# Mutating a nanobody against the glycine cleavage system transcriptional repressor

Target, the glycine cleavage system transcriptional repressor: MSTPTVREQFLVISALGANPMELTNVLCRASHENRCAVVTSRLTRHGECSALILEISGSWDALARLEGSLPSLAKKHAFTVNVVRSAALENRPQALPYVAYVSSAYRSDIINELCQFFMDHNVELENLTCDTYQAPQTGGTMLNATFTVTLPAGVQISWLRDQFLDFADALNLDALIEPWRPQNPM

Starting nanobody (VHH): QVQLVETGGGLVQPGGSLRLSCAASGFIDDRLGAGWARQVPGKGLEWVSRIRPDGKLKYQDSVKGRFTISRDNAKSTVYLQMNSLKPEDTAVYYCAKAILVDGKLYALWGQGTQVTVSS

Co-folded model of the target and the binder:
């Protein structure tokens, strides 16, 4: 028996700070103290700076209190913070998640070219990671990128794969696209 | 750690042939791409030939009809047969194989083998 769909409310918080443990502790404690729940978190270190993205759920009033506390916390603990309200996506037709992998010699336009390819095919981006690495035998810096994507309804993966591999050939990229597989919980 | 070892380079006269081999020291996922690139003196690295994950073979226009890429999956080895060699083919040739490590695609490169085409 189905229940009526209710749009849940979320805060998306982005923060930049020098101390990753302090940044995480402060923001997650503020969430707990305001009776909110951390739904997802991602922390990345970049030199002397750390970036933290949080998705936080709670009642409308709890989220408002948390949001209101952020400017003072940011000043006190010397970090920058941005926050937006977001709604969960409504139920939609079953989408097929895929992972596209890319590797090539570094070029500054590779990510935007790949994004344009996916946009042209109405492919939605769920997650992107990108790293550079050194391959000194071949002339230096290499790029890899991993796109987690959702195909639009009615698109055949074999068709999209052919288009993607042809696109990658034109850009001299090593590329693969395959179904997404969830990690086993441990 | 898997290593790629190229062999088969050397000095050859114009019109001659060489066969390059690239053997992996361990497991390589044969679903992933493999190929050859070269470093021409005074120029950057350029791709020469590749085997796509779907099995299609690709060649740079300047080598089409003269070079043939192949592989022997039982030996984890990729080959480049180079016929009708020209002085313009003089370069260090590198083998590359794609690998997945922790959900990221990398190009694993060999040390390179010198090919010199001269009278």
């Amino acid at each position: 028996m189905s229940t009526p769909t209710v749009r849940e409310q979320f805060l998306v918080i982005s923060a930049l700070g020098a101390n990753p443990m302090e940044l995480t502790n402060v923001l997650c404690r503020a969430s707990h103290e305001n009776r909110c729940a951390v739904v997802t978190s991602r922390l990345t270190r970049h030199g002397e700076c750390s970036a933290l993205i949080l998705e936080i759920s709670g009642s409308w009033d709890a989220l408002a209190r948390l949001e209101g506390s952020l400017p003072s916390l940011a000043k006190k603990h010397a970090f920058t913070v941005n926050v937006v309200r977001s709604a969960a996506l409504e139920n939609r037709p079953q989408a097929l998640p895929y992972v596209a992998y890319v590797s090539s010699a570094y070029r500054s336009d590779i990510i935007n070219e790949l994004c344009q390819f996916f946009m042209d095919h109405n492919v939605e981006l769920e997650n992107l990671t990108c790293d550079t690495y050194q391959a000194p035998q071949t002339g230096g810096t290499m790029l890899n990128a991993t796109f987690t994507v959702t195909l639009p309804a009615g698109v055949q993966i074999s068709w999209l794969r052919d288009q993607f591999l042809d696109f990658a050939d034109a850009l001299n990229l090593d590329a693969l696209i395959e179904p997404w597989r969830p990690q086993n919980p441990m | 750690q898997v290593q790629l070892v190229e062999t088969g380079g050397g000095l050859v006269q114009p019109g001659g042939s060489l066969r390059l081999s690239c053997a992996a020291s361990g497991f390589i996922d044969d679903r992933l791409g493999a190929g050859w690139a070269r470093q021409v003196p005074g120029k950057g690295l350029e791709w020469v030939s590749r085997i796509r994950p779907d099995g299609k073979l690709k060649y740079q226009d300047s080598v089409k009809g003269r070079f043939t890429i192949s592989r022997d999956n039982a030996k984890s080895t990729v080959y480049l047969q180079m016929n009708s060699l020209k002085p313009e083919d003089t370069a260090v040739y590198y083998c590359a194989k794609a690998i997945l490590v922790d959900g990221k695609l990398y190009a694993l490169w060999g040390q390179g083998t010198q090919v010199t085409v001269s009278s």

The site spans several target strands, nearby loops and a helix carrying Asp162, Leu165, Asp166 and Asp169. The nanobody's CDR3 lies across the strands, around target Tyr101, Ser103, Tyr133 and Asp174, while CDR2 faces the helix. CDR1 reaches target Leu176 and Glu178, and the framework meets the loops at target Gln137, Thr138 and Asn172.

Residues are numbered sequentially along each chain, not by an antibody scheme. All structures and changes in binding are computed by a model, not measured.

## 1. Leu105 to Asn

Leu105, in CDR3, rests against target Tyr101, Val102, Ser103 and Asp174. With Asn in its place, the modelled interface deteriorates sharply.

The mutant cannot be placed reliably on the target, so there are no new contacts to read. Asn is close to Leu in size but polar, which suggests that this spot needs a hydrophobic side chain.

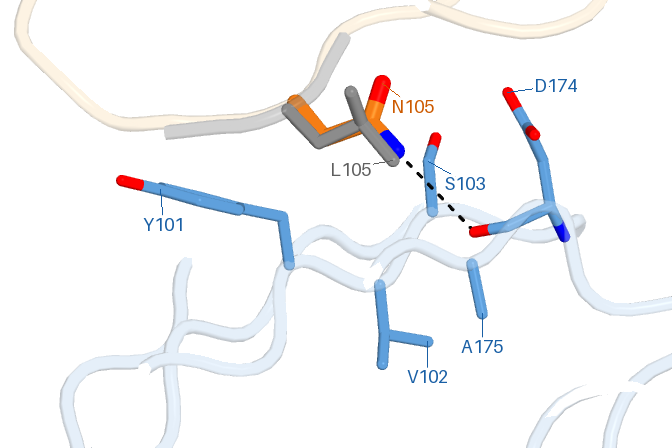
Leu105 to Asn beside target Tyr101, Val102, Ser103 and Asp174, with the old side chain gray, the new one orange and target residues blue. Each close-up shows one of several predicted models, with close polar atoms joined by dashes; the text goes by what most predictions agree on, which may be fewer bonds.

## 2. Arg50 to His

Arg50 in CDR2 forms a salt bridge with target Asp174 and a hydrogen bond to the backbone of target Leu173. Predicted affinity is about the same with His, and the starting design stays.

His50 gives up both contacts and hydrogen-bonds to target Asp169, which may offset the loss.

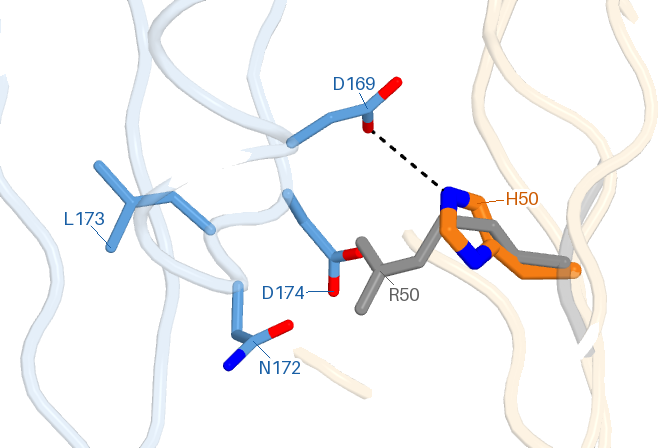
Arg50 to His, with target Asp169, Asn172, Leu173 and Asp174.

## 3. Ala107 to Glu

Ala107 in CDR3 meets the target only through a backbone hydrogen bond to Tyr133. The Glu mutant comes out ahead in the prediction and becomes the best design so far.

Glu107 keeps that bond and reaches target Met142 and Asp174. The added packing seems to outweigh both the like charge of Asp174 and the loss of binder Arg50's bond to target Leu173.

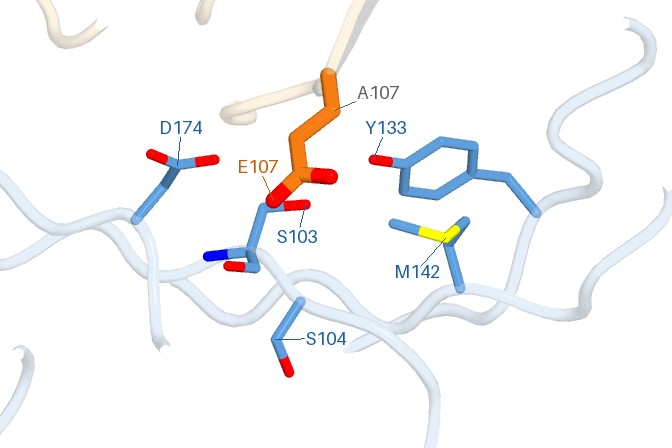
Ala107 to Glu, with target Ser103, Tyr133, Met142 and Asp174.

## 4. Leu105 to Met

Binder Leu105 still lies against target Tyr101, Val102, Ser103 and Asp174, and now has backbone hydrogen bonds to Ser103 and Asn144. With Met, the modelled interface improves, and the mutation is carried forward with Glu107.

Met105 retains the packing and extends it to target Ala175, though only the backbone bond to Asn144 remains. Binder Trp47 also settles against target Asn172, and binder Glu107 against target Ser103. A longer, flexible hydrophobic chain probably follows this surface better than branched Leu.

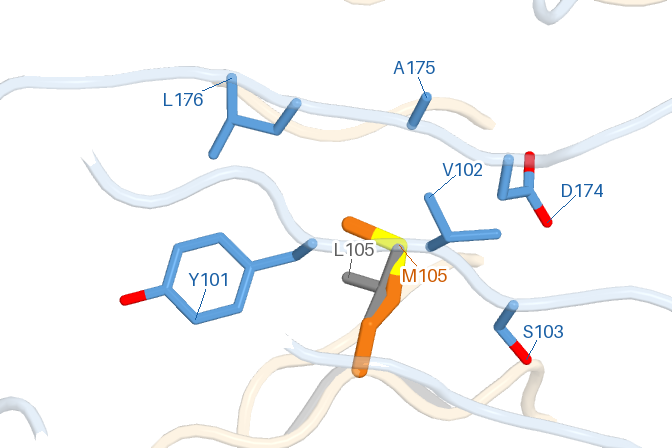
Leu105 to Met, with target Tyr101, Val102, Ser103, Asp174 and Ala175.

## 5. Arg31 to Lys and Glu107 to Pro

Arg31 in CDR1 pairs with target Glu178, close to the like charge of target Arg181. Binder Glu107 touches target Ser103, Met142 and Asp174 and makes a backbone bond to Tyr133. Predicted affinity is lower for the double mutant.

Lys31 behaves much as Arg does, but Pro107 keeps only the Met142 contact, and binder Met105 loses its bond to target Asn144. Proline has no backbone NH to donate and is the likelier cause, though neither mutation is tested alone.

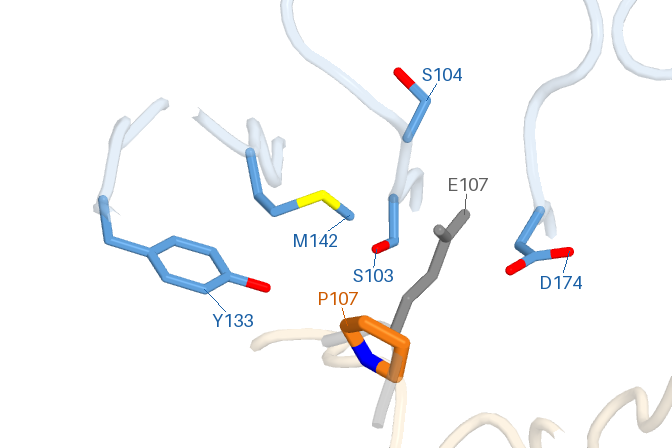
Glu107 to Pro, with target Ser103, Tyr133, Met142 and Asp174.

## 6. Lys58 to His

Lys58 in CDR2 leans on target Asp169 and forms a salt bridge with it. The His mutant comes out behind in the prediction.

His58 makes no lasting contact with the target, and binder Trp109 loses a backbone bond to target Gln137. Shorter and mostly uncharged, His apparently offers nothing in place of the salt bridge.

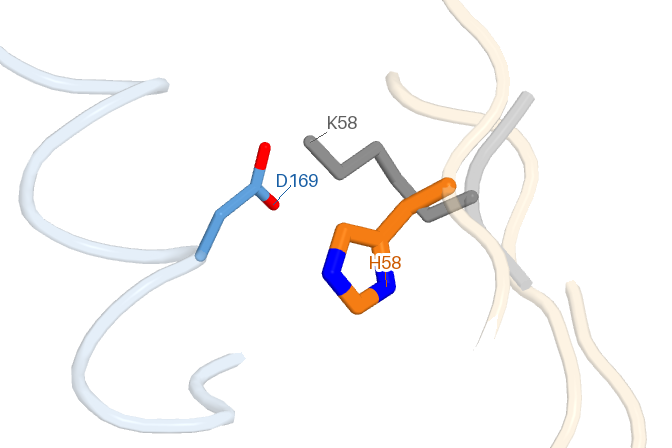
Lys58 to His, with target Asp169.

## 7. Pro53 to Phe and Tyr106 to Phe

In the best design so far, Pro53 in CDR2 touches target Leu165, and Tyr106 in CDR3 lies against target Tyr133. With Phe at both positions, the modelled interface deteriorates.

Phe53 meets target Leu176 instead, while Phe106 stays on Tyr133. Binder Arg50 loses its salt bridge to target Asp174, and binder Trp47 and Ala98 lose packing. Either a bulkier, less constrained CDR2 or the missing Tyr hydroxyl could be responsible.

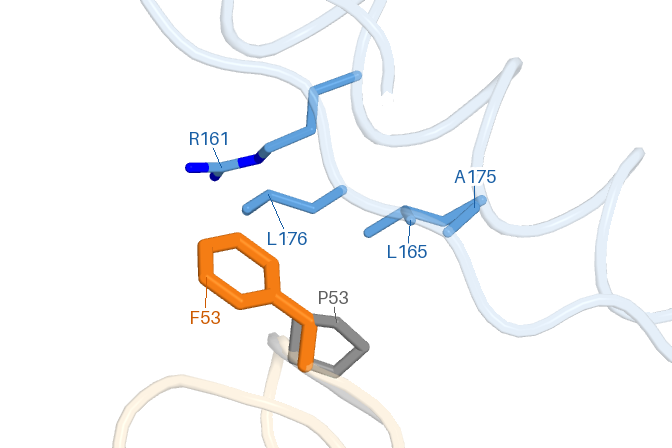
Pro53 to Phe, with target Arg161, Leu165, Ala175 and Leu176.

## 8. Leu100 to Tyr

Leu100 in CDR3 sits against target Tyr101. With Tyr there, predicted affinity is much lower.

The model finds no dependable arrangement for the complex, so contacts cannot explain the result. The larger, rigid ring may simply not fit.

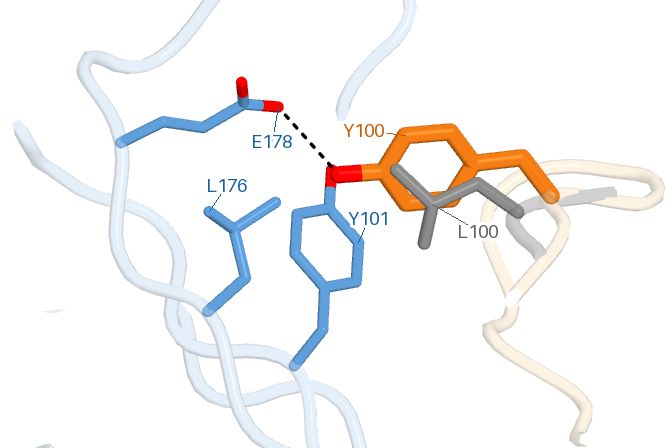
Leu100 to Tyr, with target Tyr101, Leu176 and Glu178.

## 9. Arg52 to Thr and Tyr106 to Lys

Arg52 in CDR2 lies along target Leu165 and forms a salt bridge with Asp166, while binder Tyr106 touches target Tyr133. This mutant comes out far behind in the prediction.

Thr52 only grazes target Asp169, and Lys106 hardly reaches target Tyr133 and Asn144. Binder Arg50 and Met105 also lose hydrogen bonds. Removing a charge pair and an aromatic contact together probably loosens both loops, though their shares cannot be separated.

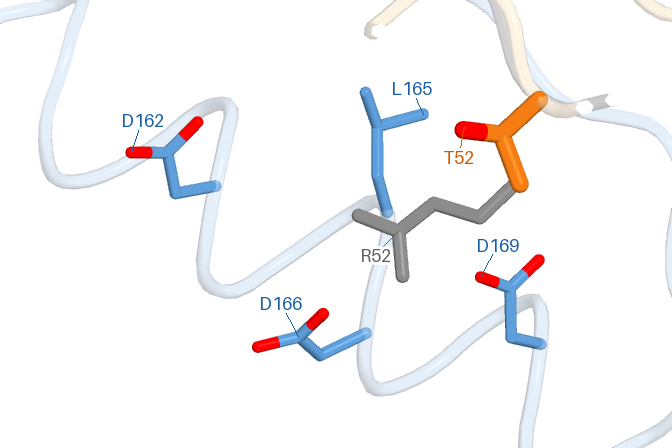
Arg52 to Thr, with target Asp162, Leu165, Asp166 and Asp169.

## 10. Arg50 to His and Arg52 to Ile

Binder Arg50 pairs with target Asp174 and now bonds to the backbone of target Asn172. Binder Arg52 holds target Leu165 and Asp166. When both are replaced, the modelled interface deteriorates badly.

His50 and Ile52 merely brush target Asp169. Binder Asp54 leaves target Leu165 and ends up near the like charge of Asp166. CDR2 probably has too little positive charge left for this acidic surface.

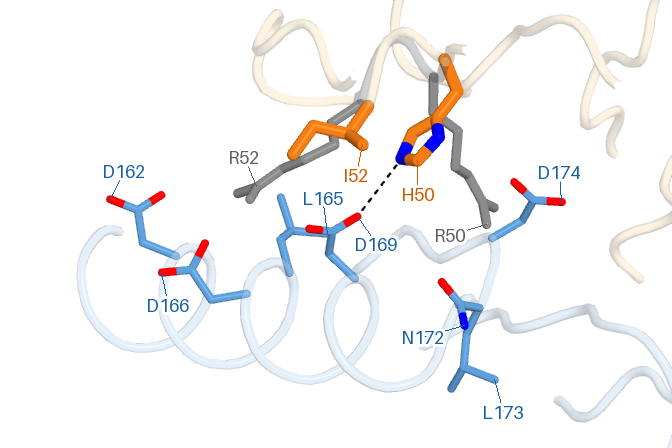
Arg52 to Ile and Arg50 to His, with target Leu165, Asp166, Asp169 and Asp174.

## 11. Arg52 to Ala and Tyr106 to Arg

These mutations replace binder Arg52, on target Leu165 and Asp166, and binder Tyr106, on target Tyr133. Predicted affinity is far lower.

Ala52 has no stable target contact, whereas Arg106 still lies against Tyr133. Binder Arg50 gains a salt bridge to target Asp169, apparently too little to compensate. Every mutant lacking Arg52 falls far behind, which points to that residue, although each carries a second mutation.

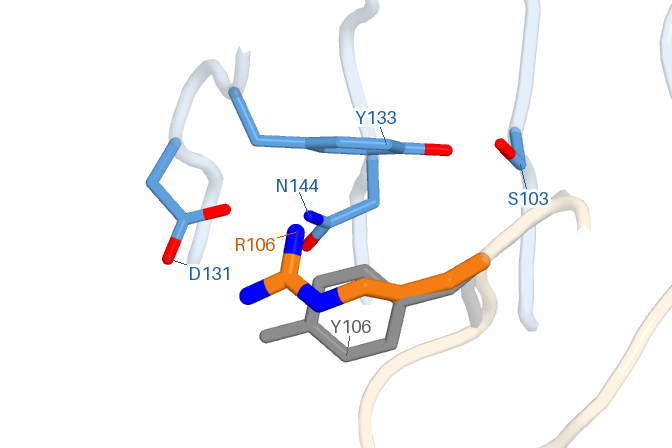
Tyr106 to Arg, with target Ser103, Asp131, Tyr133 and Asn144.

## 12. Met105 to Phe

Binder Met105 covers target Tyr101, Val102, Ser103, Asp174 and Ala175. With Phe, the design comes out far behind in the prediction.

Phe105 keeps all these neighbours and adds target Leu176, but target Asp174 loses its salt bridge with binder Arg50 and its contact with binder Ala98. The rigid ring may wedge the surrounding interface apart, so touching more residues need not mean a better fit.

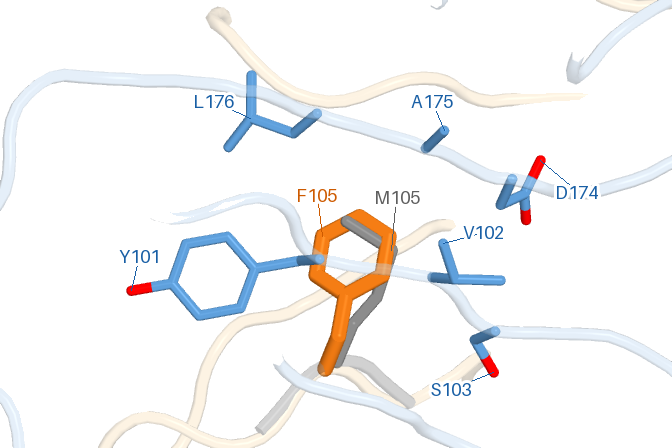
Met105 to Phe, with target Tyr101, Ser103, Asp174, Ala175 and Leu176.

## 13. Arg50 to His and Lys58 to His

Binder Arg50 engages target Asn172 and Asp174, and binder Lys58 pairs with target Asp169. The modelled interface deteriorates with His at both positions.

His50 hydrogen-bonds to Asp169, His58 finds no steady partner, and both salt bridges disappear. Lys58 to His is unfavorable by itself, so it may account for the decline.

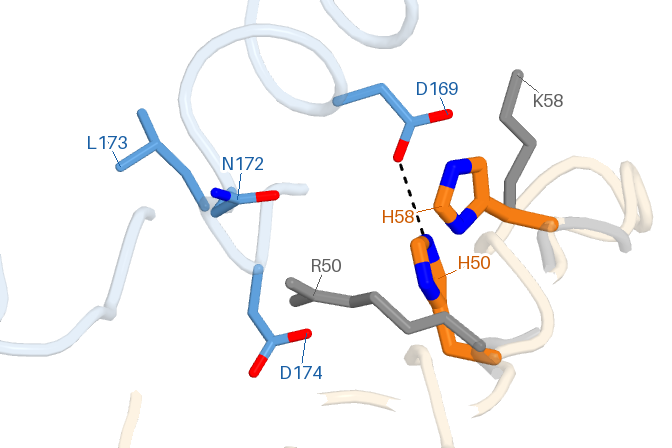
Arg50 to His and Lys58 to His, with target Asp169, Asn172 and Asp174.

## 14. Met105 to Leu and Tyr106 to Phe

Binder Met105 spans the patch from target Tyr101 to Ala175, and its neighbour Tyr106 rests on target Tyr133. Restoring Leu105 while introducing Phe106 gives lower predicted affinity.

Leu105 regains its backbone bond to target Ser103 but no longer reaches Ala175. Phe106 keeps the Tyr133 contact. Undoing the earlier gain from Met could explain the result, leaving the value of the Tyr hydroxyl unsettled.

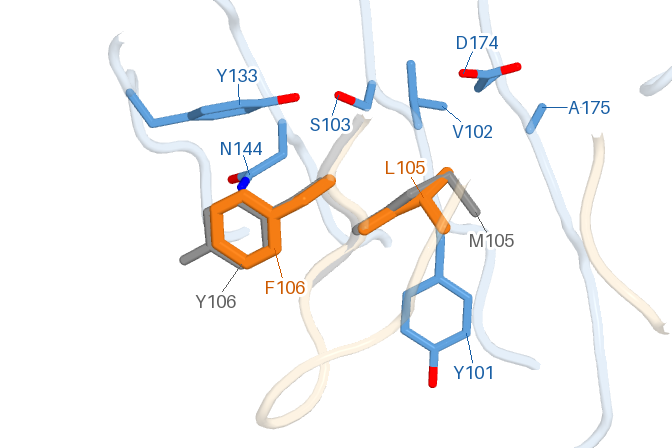
Met105 to Leu and Tyr106 to Phe, with target Tyr101, Ser103, Tyr133 and Ala175.

## 15. Tyr106 to His

Here binder Tyr106, the partner of target Tyr133, changes alone. The His mutant comes out behind in the prediction.

His106 still touches Tyr133, but hydrogen bonds are lost from binder Arg50 to target Asn172 and from binder Trp109 to target Gln137. The local contacts do not explain the drop, though a smaller, more polar ring may pack less well.

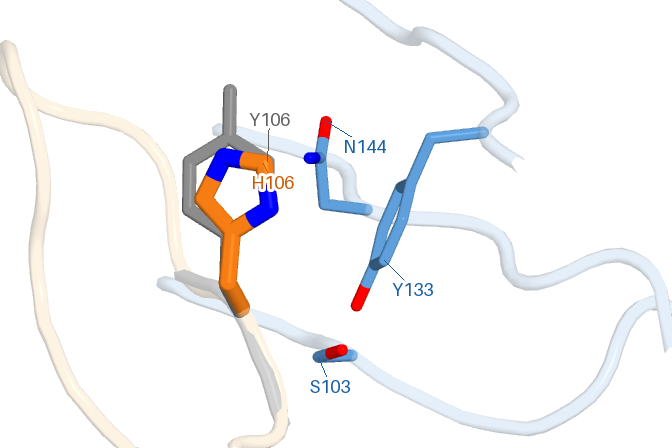
Tyr106 to His, with target Ser103, Tyr133 and Asn144.

## 16. Arg50 to Tyr

Binder Arg50 bonds to the backbone of target Asn172 and pairs with Asp174. With Tyr in its place, the modelled interface deteriorates.

Tyr50 only skims target Asp169, Asp174 and Ala175, and binder Trp47 and Glu107 lose some packing. Unlike His in mutant 2, Tyr makes no replacement hydrogen bond, which may explain the difference.

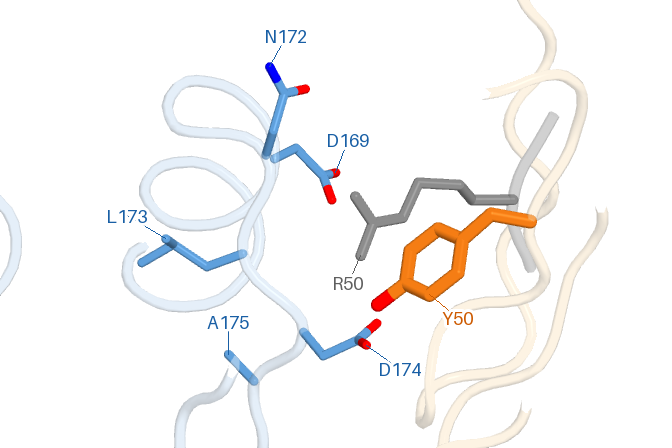
Arg50 to Tyr, with target Asp169, Asn172, Asp174 and Ala175.

## 17. Lys58 to Ser and Ala98 to Pro

Binder Lys58 forms a salt bridge with target Asp169, and Ala98 in CDR3 touches target Asp174. Predicted affinity is higher for this mutant, and both mutations join the best design so far.

Ser58 hydrogen-bonds to Asp169, which also gains a salt bridge from binder Arg50. Pro98 stays on Asp174, and framework Tyr94 gains a backbone bond to target Gln137 and contact with Thr138. Ser may leave room for Arg50, and Pro may stiffen CDR3, but neither can be credited alone.

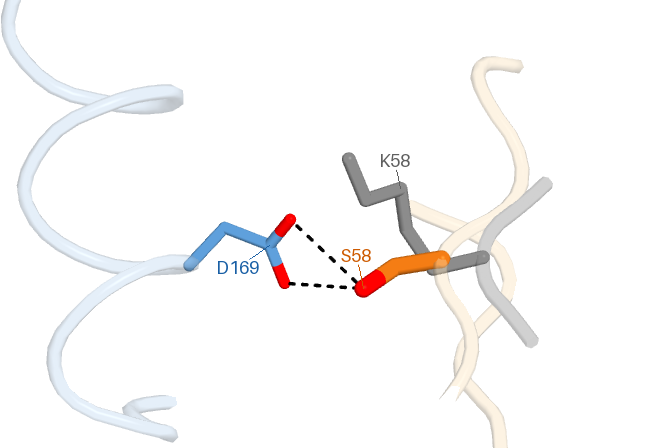
Lys58 to Ser, with target Asp169.

## 18. Phe27 to Leu and Gly103 to Asp

Phe27 in CDR1 has no persistent target contact, and Gly103 in CDR3 makes a backbone hydrogen bond to target Thr146. Predicted affinity is essentially unchanged, and the mutations are not kept.

Leu27 likewise stays off the target, and Asp103 preserves the backbone bond. Neither side chain appears to contribute much to the interface.

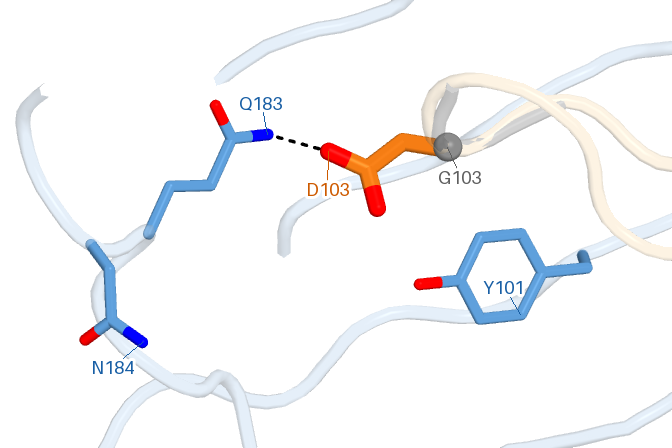
Gly103 to Asp, with target Tyr101, Gln183 and Asn184.

## The final design

The best design overall is mutant 17, which carries Lys58 to Ser, Ala98 to Pro, Leu105 to Met and Ala107 to Glu. It comes out far ahead of the starting nanobody in the prediction, and its interface is modelled with confidence.

Final nanobody: QVQLVETGGGLVQPGGSLRLSCAASGFIDDRLGAGWARQVPGKGLEWVSRIRPDGKLSYQDSVKGRFTISRDNAKSTVYLQMNSLKPEDTAVYYCAKPILVDGKMYELWGQGTQVTVSS

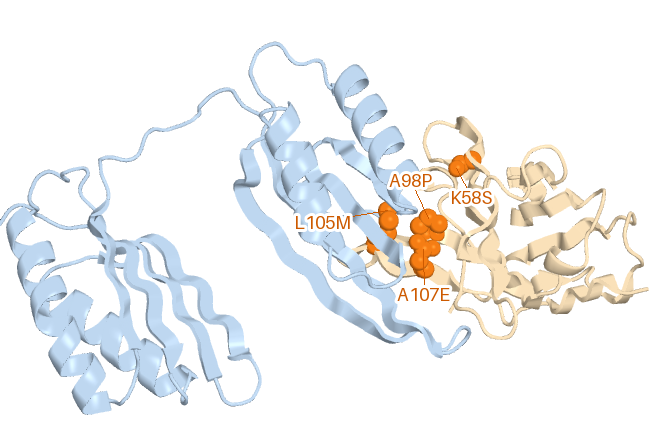
The final complex, with the target pale blue, the nanobody pale orange and the side chains that differ from the start as orange spheres.

## What this target wants from a binder

Along the target's strands, the predictions favor a closely fitted CDR3. Binder position 105 does best with flexible, hydrophobic Met, followed by Leu. Leu100 suits target Tyr101, and Tyr106 suits target Tyr133. At binder position 107, Glu adds packing while preserving the backbone bond, despite the negative charge nearby.

At the acidic helix and target Asp174, the predictions favor positive charge and hydrogen-bond donors in CDR2. Arg52 appears central, while Arg50 tolerates His in the starting design. Binder position 58 does well when it engages target Asp169, either as Lys or as Ser accompanied by Pro98.

The predictions argue against polar Asn or bulky Phe at binder position 105, Tyr at 100 or 50, and His at 58 or 106. On the less direct evidence of double mutants, they also disfavor Pro at 107 and short, uncharged replacements for Arg52.